The target, a bacterial Fido domain-containing protein, presents a largely helical site where aromatic and aliphatic side chains lie among charged ones. A binder must cover the nonpolar surface without stranding the neighbouring charges away from water or a partner.

Target sequence: MIQFPTLEEALELHQNLIQHFGGTKGIRDPGLLESALFRPQTGYYKDLAQMAAALMESLLLNHPFVDGNKRTAFFLTDIFLRMNGWKIKIEPQVGYHFIKKNLTGAEVRLPQIDKWIRKHLRRLRSETVS

Starting 68-residue minibinder: MTEEEKRRIREAIDEAAEIAAERTGEDLEGYLEFLLGGDDDEVLLQFYERGLLESLLSFVEFRRRFER

Here is the predicted structure of the unmutated complex.
Amino acid sequence: MIQFPTLEEALELHQNLIQHFGGTKGIRDPGLLESALFRPQTGYYKDLAQMAAALMESLLLNHPFVDGNKRTAFFLTDIFLRMNGWKIKIEPQVGYHFIKKNLTGAEVRLPQIDKWIRKHLRRLRSETVS
Amino acid sequence: MTEEEKRRIREAIDEAAEIAAERTGEDLEGYLEFLLGGDDDEVLLQFYERGLLESLLSFVEFRRRFER
């Protein structure tokens, strides 16, 4: 059964990011956050990667926080994957500007996010080949 | 800030990320600049003053709460 982040968990992540890494506190519209969290649960998306892309896109488009929407969108999506046994792996030479442009840019939509996630999707824990 | 100070701050941030990775077994290098929200001098200085290692360890511990 697929696990989905709750409203409270999303708020805790945002608070953690602002508290430890900087930015302005505050939620602009909790309804927009709830809507974004629900989108991957609608049954429209075919697999975990597409659900993650829907979550990320919805957070970016809905812009529910005063600050930290891009960081929250990325890391909540990674947390969603980790809740379900997967993670996003970033290569050491990938920088902030590359991620910002290619994953969270204003022109980037679900198909591009889905493609990027699938490319970087890894199992959370390595399994022994038998 | 001087170029020397910038270099020292970046080295301290990289060292904190390396120590956090060793302690947790997590690869933080690819996420570091995104966690910070940038790589300009003002952002790096704010992170340096905020308690580098403690912030990284707190984030990893928080994220682990959600892992299966």

All structures and binding effects described here come from computation rather than experiment. Each mutant is built from the running best and compared with it, and its changes are carried forward only where stated.

## Mutant 1

Gly38Ala with Phe59Pro is predicted to be strongly deleterious. No reliable pose remains. Binder Gly38 only grazes target Tyr96, whereas Phe59, in helix 4, rests on target Leu17, Phe21 and Phe75. Proline removes that ring and lacks the amide hydrogen a helix needs, making it the likelier cause.

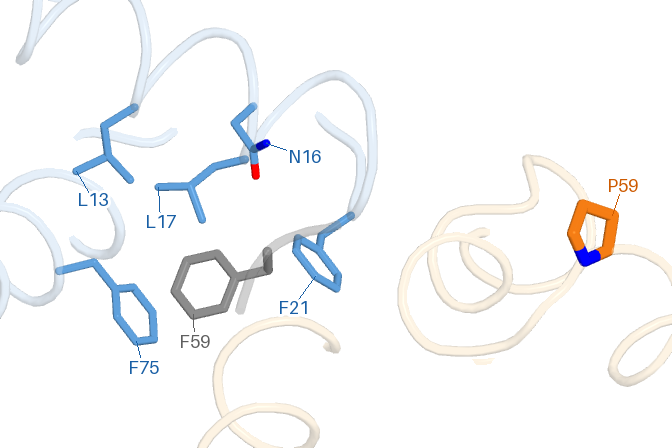
Phe59Pro overlaid on the earlier pose near target Leu17, Phe21 and Phe75, with the old side chain gray, the new one orange and target residues blue. The close-ups each come from a single predicted structure, whose polar contacts are dashed; the text follows the consensus of the predictions, so the two can differ.

## Mutant 2

Phe47Trp with Ser55Val is predicted to be neutral. In binder helix 3, the larger Trp47 keeps target Phe21 and also reaches His20. In helix 4, Val55 touches both but lacks serine's hydrogen bond to the His20 backbone. Gain and loss may cancel.

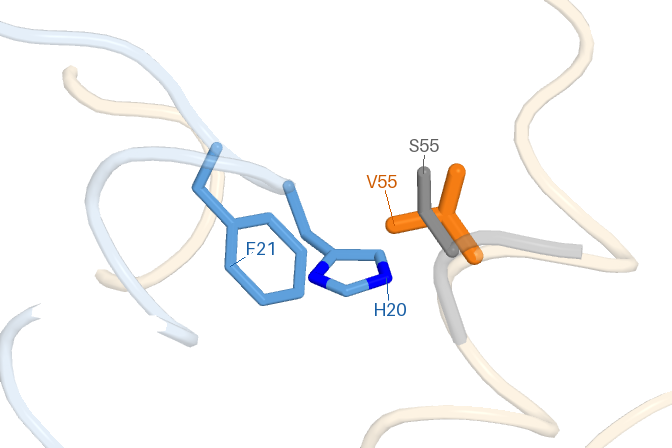
Ser55Val beside target His20 and Phe21.

## Mutant 3

With Phe62Tyr and Phe66Arg, the binder is far less likely to bind, by the model. Its placement becomes uncertain. Both original rings lie in helix 4: Phe62 against target Glu12, Leu13 and Asn16, and Phe66 against target Glu9, Ile79 and Met83. A charge may fit poorly beside Ile79 and Met83, although this pair cannot separate the changes.

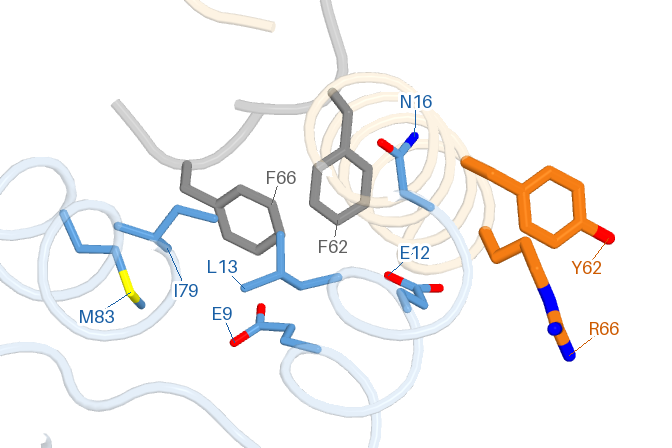
Phe62Tyr and Phe66Arg overlaid on the earlier pose, near target Glu9, Glu12, Leu13, Asn16, Ile79 and Met83.

## Mutant 4

Gly30Pro with Leu45Arg is predicted to be beneficial, and both are carried forward. Binder loop residue Gly30 scarcely reaches the target, but Pro30 lies against target Ile90 and Pro92, the latter released by binder Glu29. Binder Leu36 also gains target Phe21. Proline plausibly adds nonpolar surface and stiffens the loop. Position 45, in helix 3, makes no lasting contact either way.

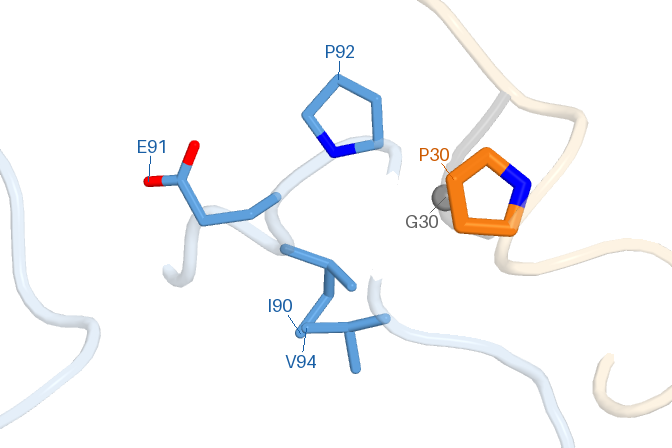
Gly30Pro beside target Ile90, Glu91, Pro92 and Val94.

## Mutant 5

Combining Leu35Phe and Arg63Ile makes binding less likely, by the model. In binder helix 2, Phe35 still meets target Phe21 and Phe75, but its backbone no longer hydrogen-bonds to target Arg71. In helix 4, Ile63 gains target Ile79 at the expense of a salt bridge to Asp78. These losses may outweigh the added packing and a new salt bridge from binder Glu26 to target Arg82.

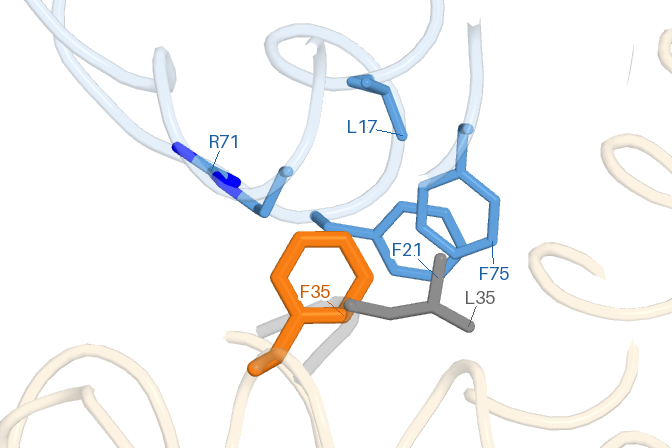
Leu35Phe among target Leu17, Phe21, Arg71 and Phe75.

## Mutant 6

Pro30Asn with Leu36Phe is predicted to be severely deleterious. Binder Asn30 keeps target Ile90 but loses Pro92, while Phe36, in helix 2, still touches target Phe21. The pose shifts, and the backbone bond from binder Leu35 to target Arg71 disappears. A looser loop or crowding by the new ring could be responsible.

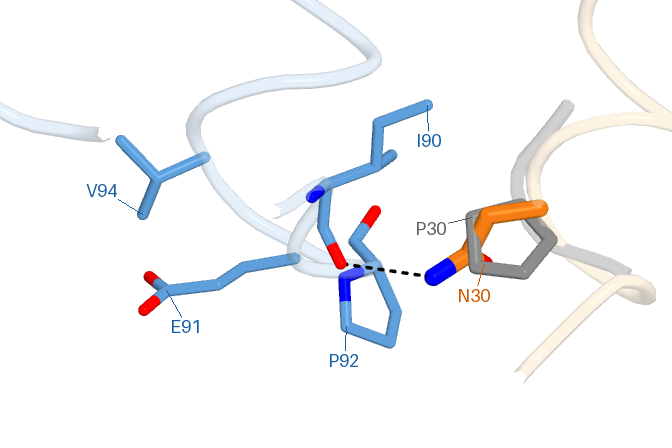
Pro30Asn near target Ile90 and Pro92.

## Mutant 7

The mutant carrying Glu26Asp and Arg63Gln is less likely to bind, by the model. Binder loop position 26 remains marginal. Gln63 replaces the salt bridge to target Asp78 with a hydrogen bond. Together with mutant 5, this suggests that the charge pair is worth having, despite the like charge of target Arg82 nearby.

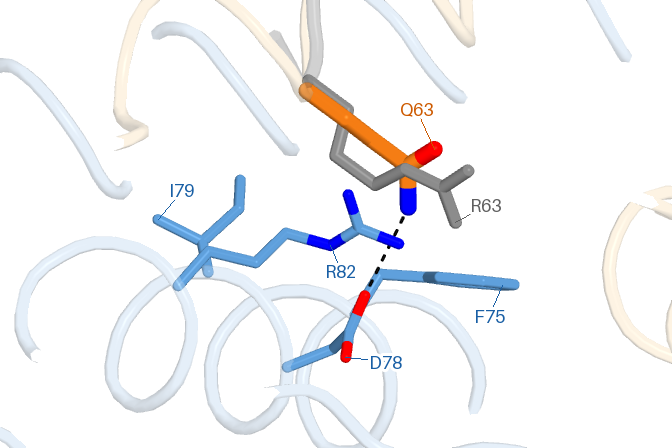
Arg63Gln near target Asp78 and Arg82.

## Mutant 8

Leu35Pro with Ser58Ala is predicted to be deleterious. Binder Pro35 touches target Arg71 but gives up the hydrogen bond to it, along with packing on Phe21 and Phe75, and may distort helix 2. Ala58, in helix 4, cannot make serine's hydrogen bond to target His20. New contacts with target Gly22 and Gly23 apparently do not compensate.

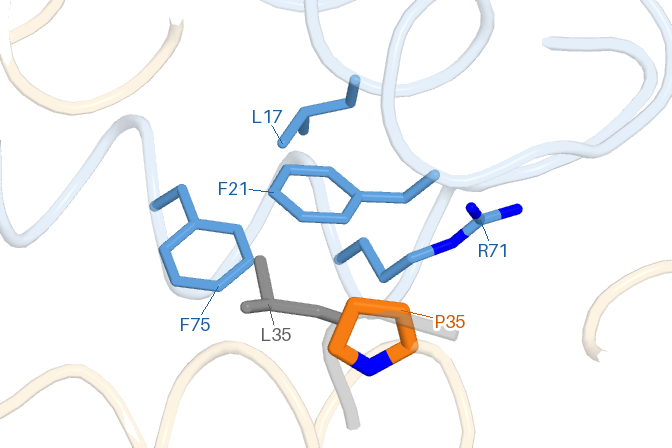
Leu35Pro among target Leu17, Phe21, Arg71 and Phe75.

## Mutant 9

Leu36Phe with Glu67Arg leaves the binder much less likely to bind, by the model. Near the binder's C-terminus, Glu67 pairs with target Arg82 and Arg125; Arg67 loses both salt bridges and presumably faces repulsion. Binder Phe36 hardly reaches target Phe21, and hydrogen bonds to target His20 vanish. Phe36 also appears in mutant 6, so the charge reversal cannot take all the blame.

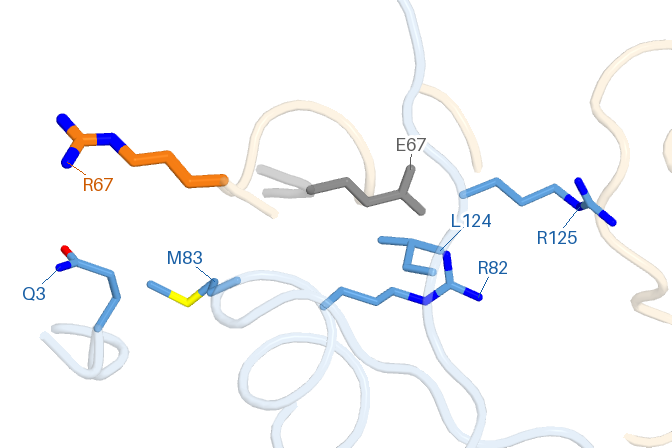
Glu67Arg near target Arg82, Leu124 and Arg125.

## Mutant 10

Arg8Lys with Leu52Pro is predicted to be beneficial, and this mutant becomes the running best. Neither binder position, in helices 1 and 4 respectively, steadily touches the target before or after. Elsewhere, binder Arg50 gains a hydrogen bond to the target His20 backbone, and binder Phe66 packs against target Met83. The effect appears indirect, and the contacts do not reveal its origin.

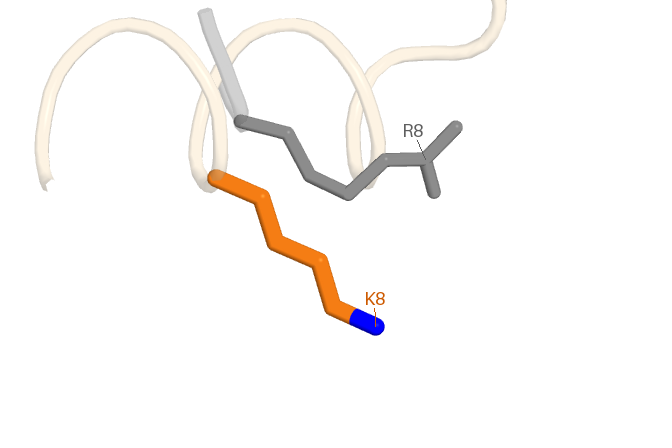
Arg8Lys, with no target residue close enough to draw.

## Mutant 11

Together, Phe62Tyr and Glu67Asp are predicted to be neutral. Binder Tyr62 loses target Ile79 but hydrogen-bonds to the backbone of target Glu9 and Leu13. Asp67 preserves the negative charge and the salt bridge to target Arg82. Tolerance of tyrosine here points to Phe66Arg as the problem in mutant 3, although the backgrounds differ.

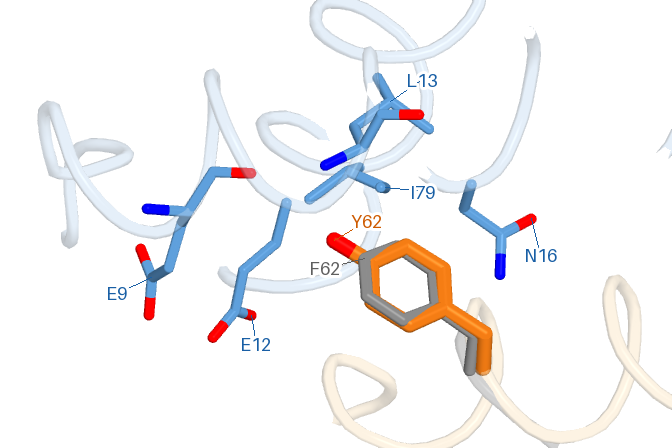
Phe62Tyr beside target Glu9, Glu12, Leu13, Asn16 and Ile79.

## Mutant 12

Binding is less likely, by the model, with Leu35Tyr and Ser55Gly. Binder Tyr35 extends to target Leu17 and Phe74, but binder Tyr31 and Phe34 lose target Phe75, suggesting that the larger ring displaces its neighbours. Gly55 forfeits packing on target Phe21 and the hydrogen bond to the His20 backbone, and may also loosen helix 4.

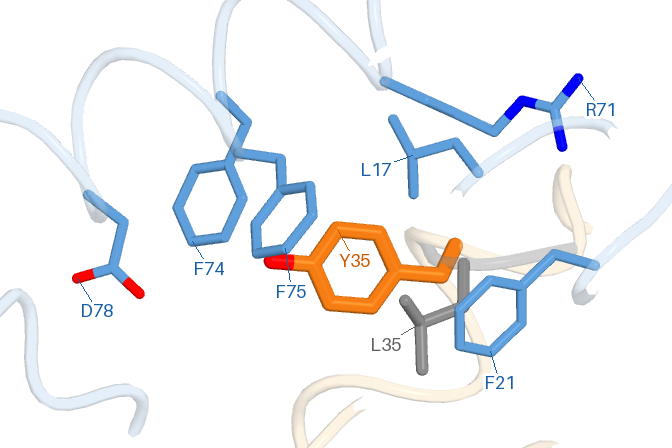
Leu35Tyr among target Leu17, Phe21, Arg71, Phe74 and Phe75.

## Mutant 13

With Tyr31Ile and Ser58Gln, the binder is more likely to bind, by the model, and both changes are retained. In the binder loop, Ile31 keeps target Phe75 and Ile90 but loses Phe74 and a hydrogen bond to the Ile88 backbone. The longer Gln58 hydrogen-bonds to target Asn16 instead of His20, while still resting on His20. This amide pairing may help, but with several contacts lost, the gain is not fully explained.

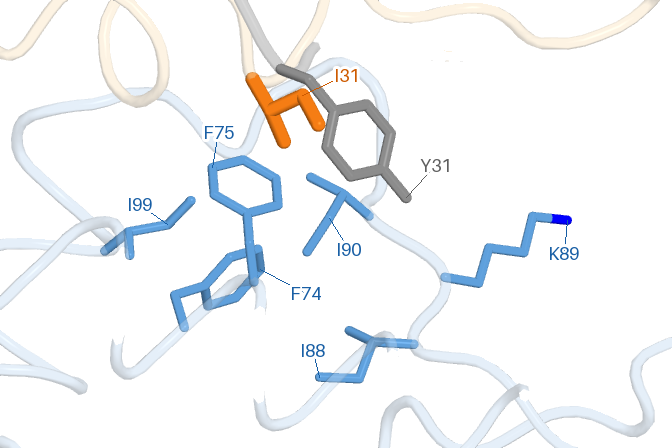
Tyr31Ile near target Phe74, Phe75, Ile88 and Ile90.

## Mutant 14

Phe34Tyr with Phe59Tyr is predicted to be neutral. In binder helix 2, Tyr34 keeps target Phe74, Phe75, Tyr96 and Ile99, trading Lys70 and Arg71 for Ile90 and a hydrogen bond to the Gly95 backbone. Binder Tyr59 loses target Phe75, and the salt bridge from binder Arg63 to target Asp78 breaks. The effects may offset each other.

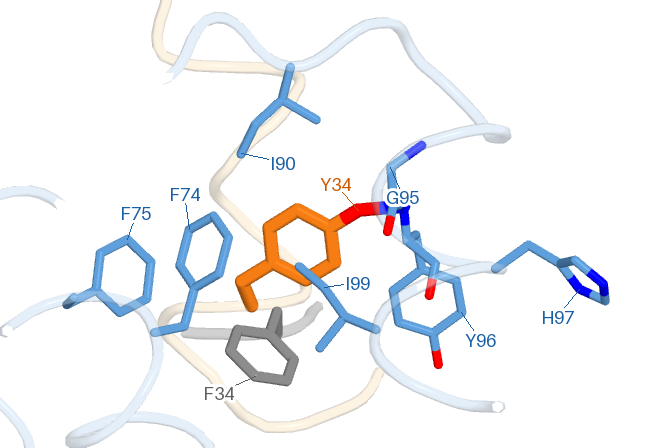
Phe34Tyr among target Phe74, Phe75, Ile90, Gly95, Tyr96 and Ile99.

## Mutant 15

The pair Asp39Tyr and Arg68Leu is also predicted to be neutral. Binder loop position 39 has no persistent contact in either form. Terminal Leu68 moves from target Met83 to Asn84 and Gly85 but keeps its backbone hydrogen bonds to target Arg82 and Arg125, which may explain why the side chain matters little.

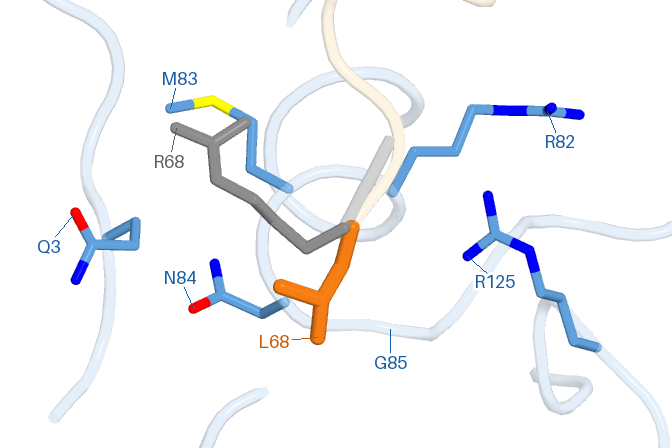
Arg68Leu near target Arg82, Met83, Asn84, Gly85 and Arg125.

## Mutant 16

Leu35His with Leu56Met is predicted to be highly deleterious. Binder His35 hydrogen-bonds to target Arg71 but loses Phe75. Met56, in helix 4, lets go of target Phe21, as do binder Leu36 and Arg50, although binder Ile31 gains it. A polar ring and a more flexible chain probably cover this aromatic patch less well than the leucines.

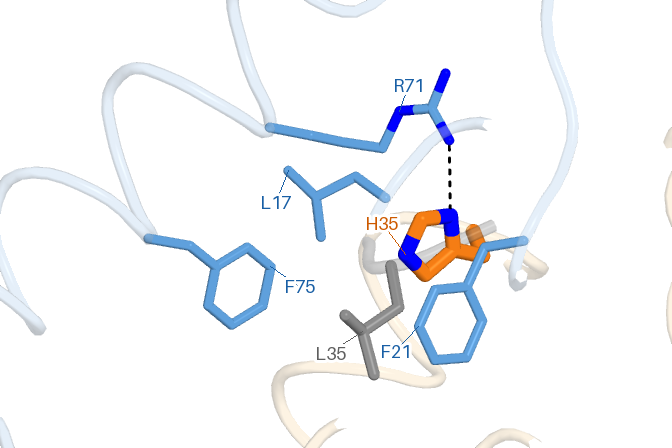
Leu35His among target Leu17, Phe21, Arg71 and Phe75.

## What the target wants

The overall best is mutant 13, which carries Arg8Lys, Gly30Pro, Tyr31Ile, Leu45Arg, Leu52Pro and Ser58Gln. It has a confidently predicted interface and is far more likely to bind than the starting design, by the model.

Final sequence: MTEEEKRKIREAIDEAAEIAAERTGEDLEPILEFLLGGDDDEVLRQFYERGPLESLLQFVEFRRRFER

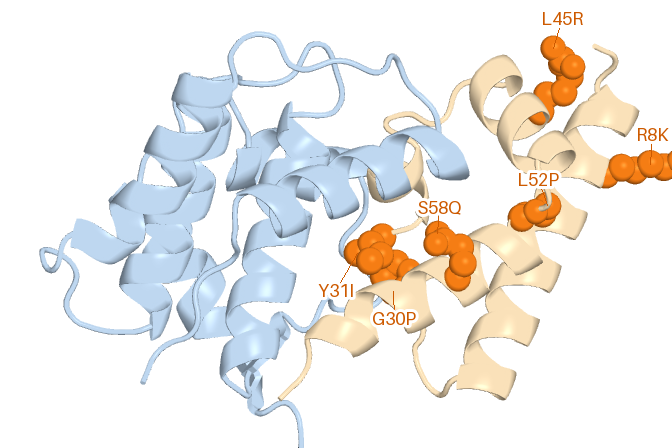
The final complex, with the target pale blue, the binder pale orange and side chains that differ from the start as orange spheres.

The predictions favor nonpolar cover for target Phe21, Phe74 and Phe75, supplied by binder aromatics at 34, 47 and 59 and leucines at 35, 36 and 56. Binder Pro30 and Ile31 extend this cover to target Ile90, while rings at 62 and 66 rest on target Leu13 and Ile79, respectively. Around this core, they favor complementary polar groups: binder Gln58 for target Asn16, Arg63 for target Asp78, and an acid at 67 for target Arg82.

Because changes come in pairs, individual assignments remain inferences. With that caveat, the predictions argue against replacing binder Leu35, whose every substitution falls in a poorer mutant, and against phenylalanine at 36, proline at 59, uncharged residues at 63 and arginine at 66 or 67.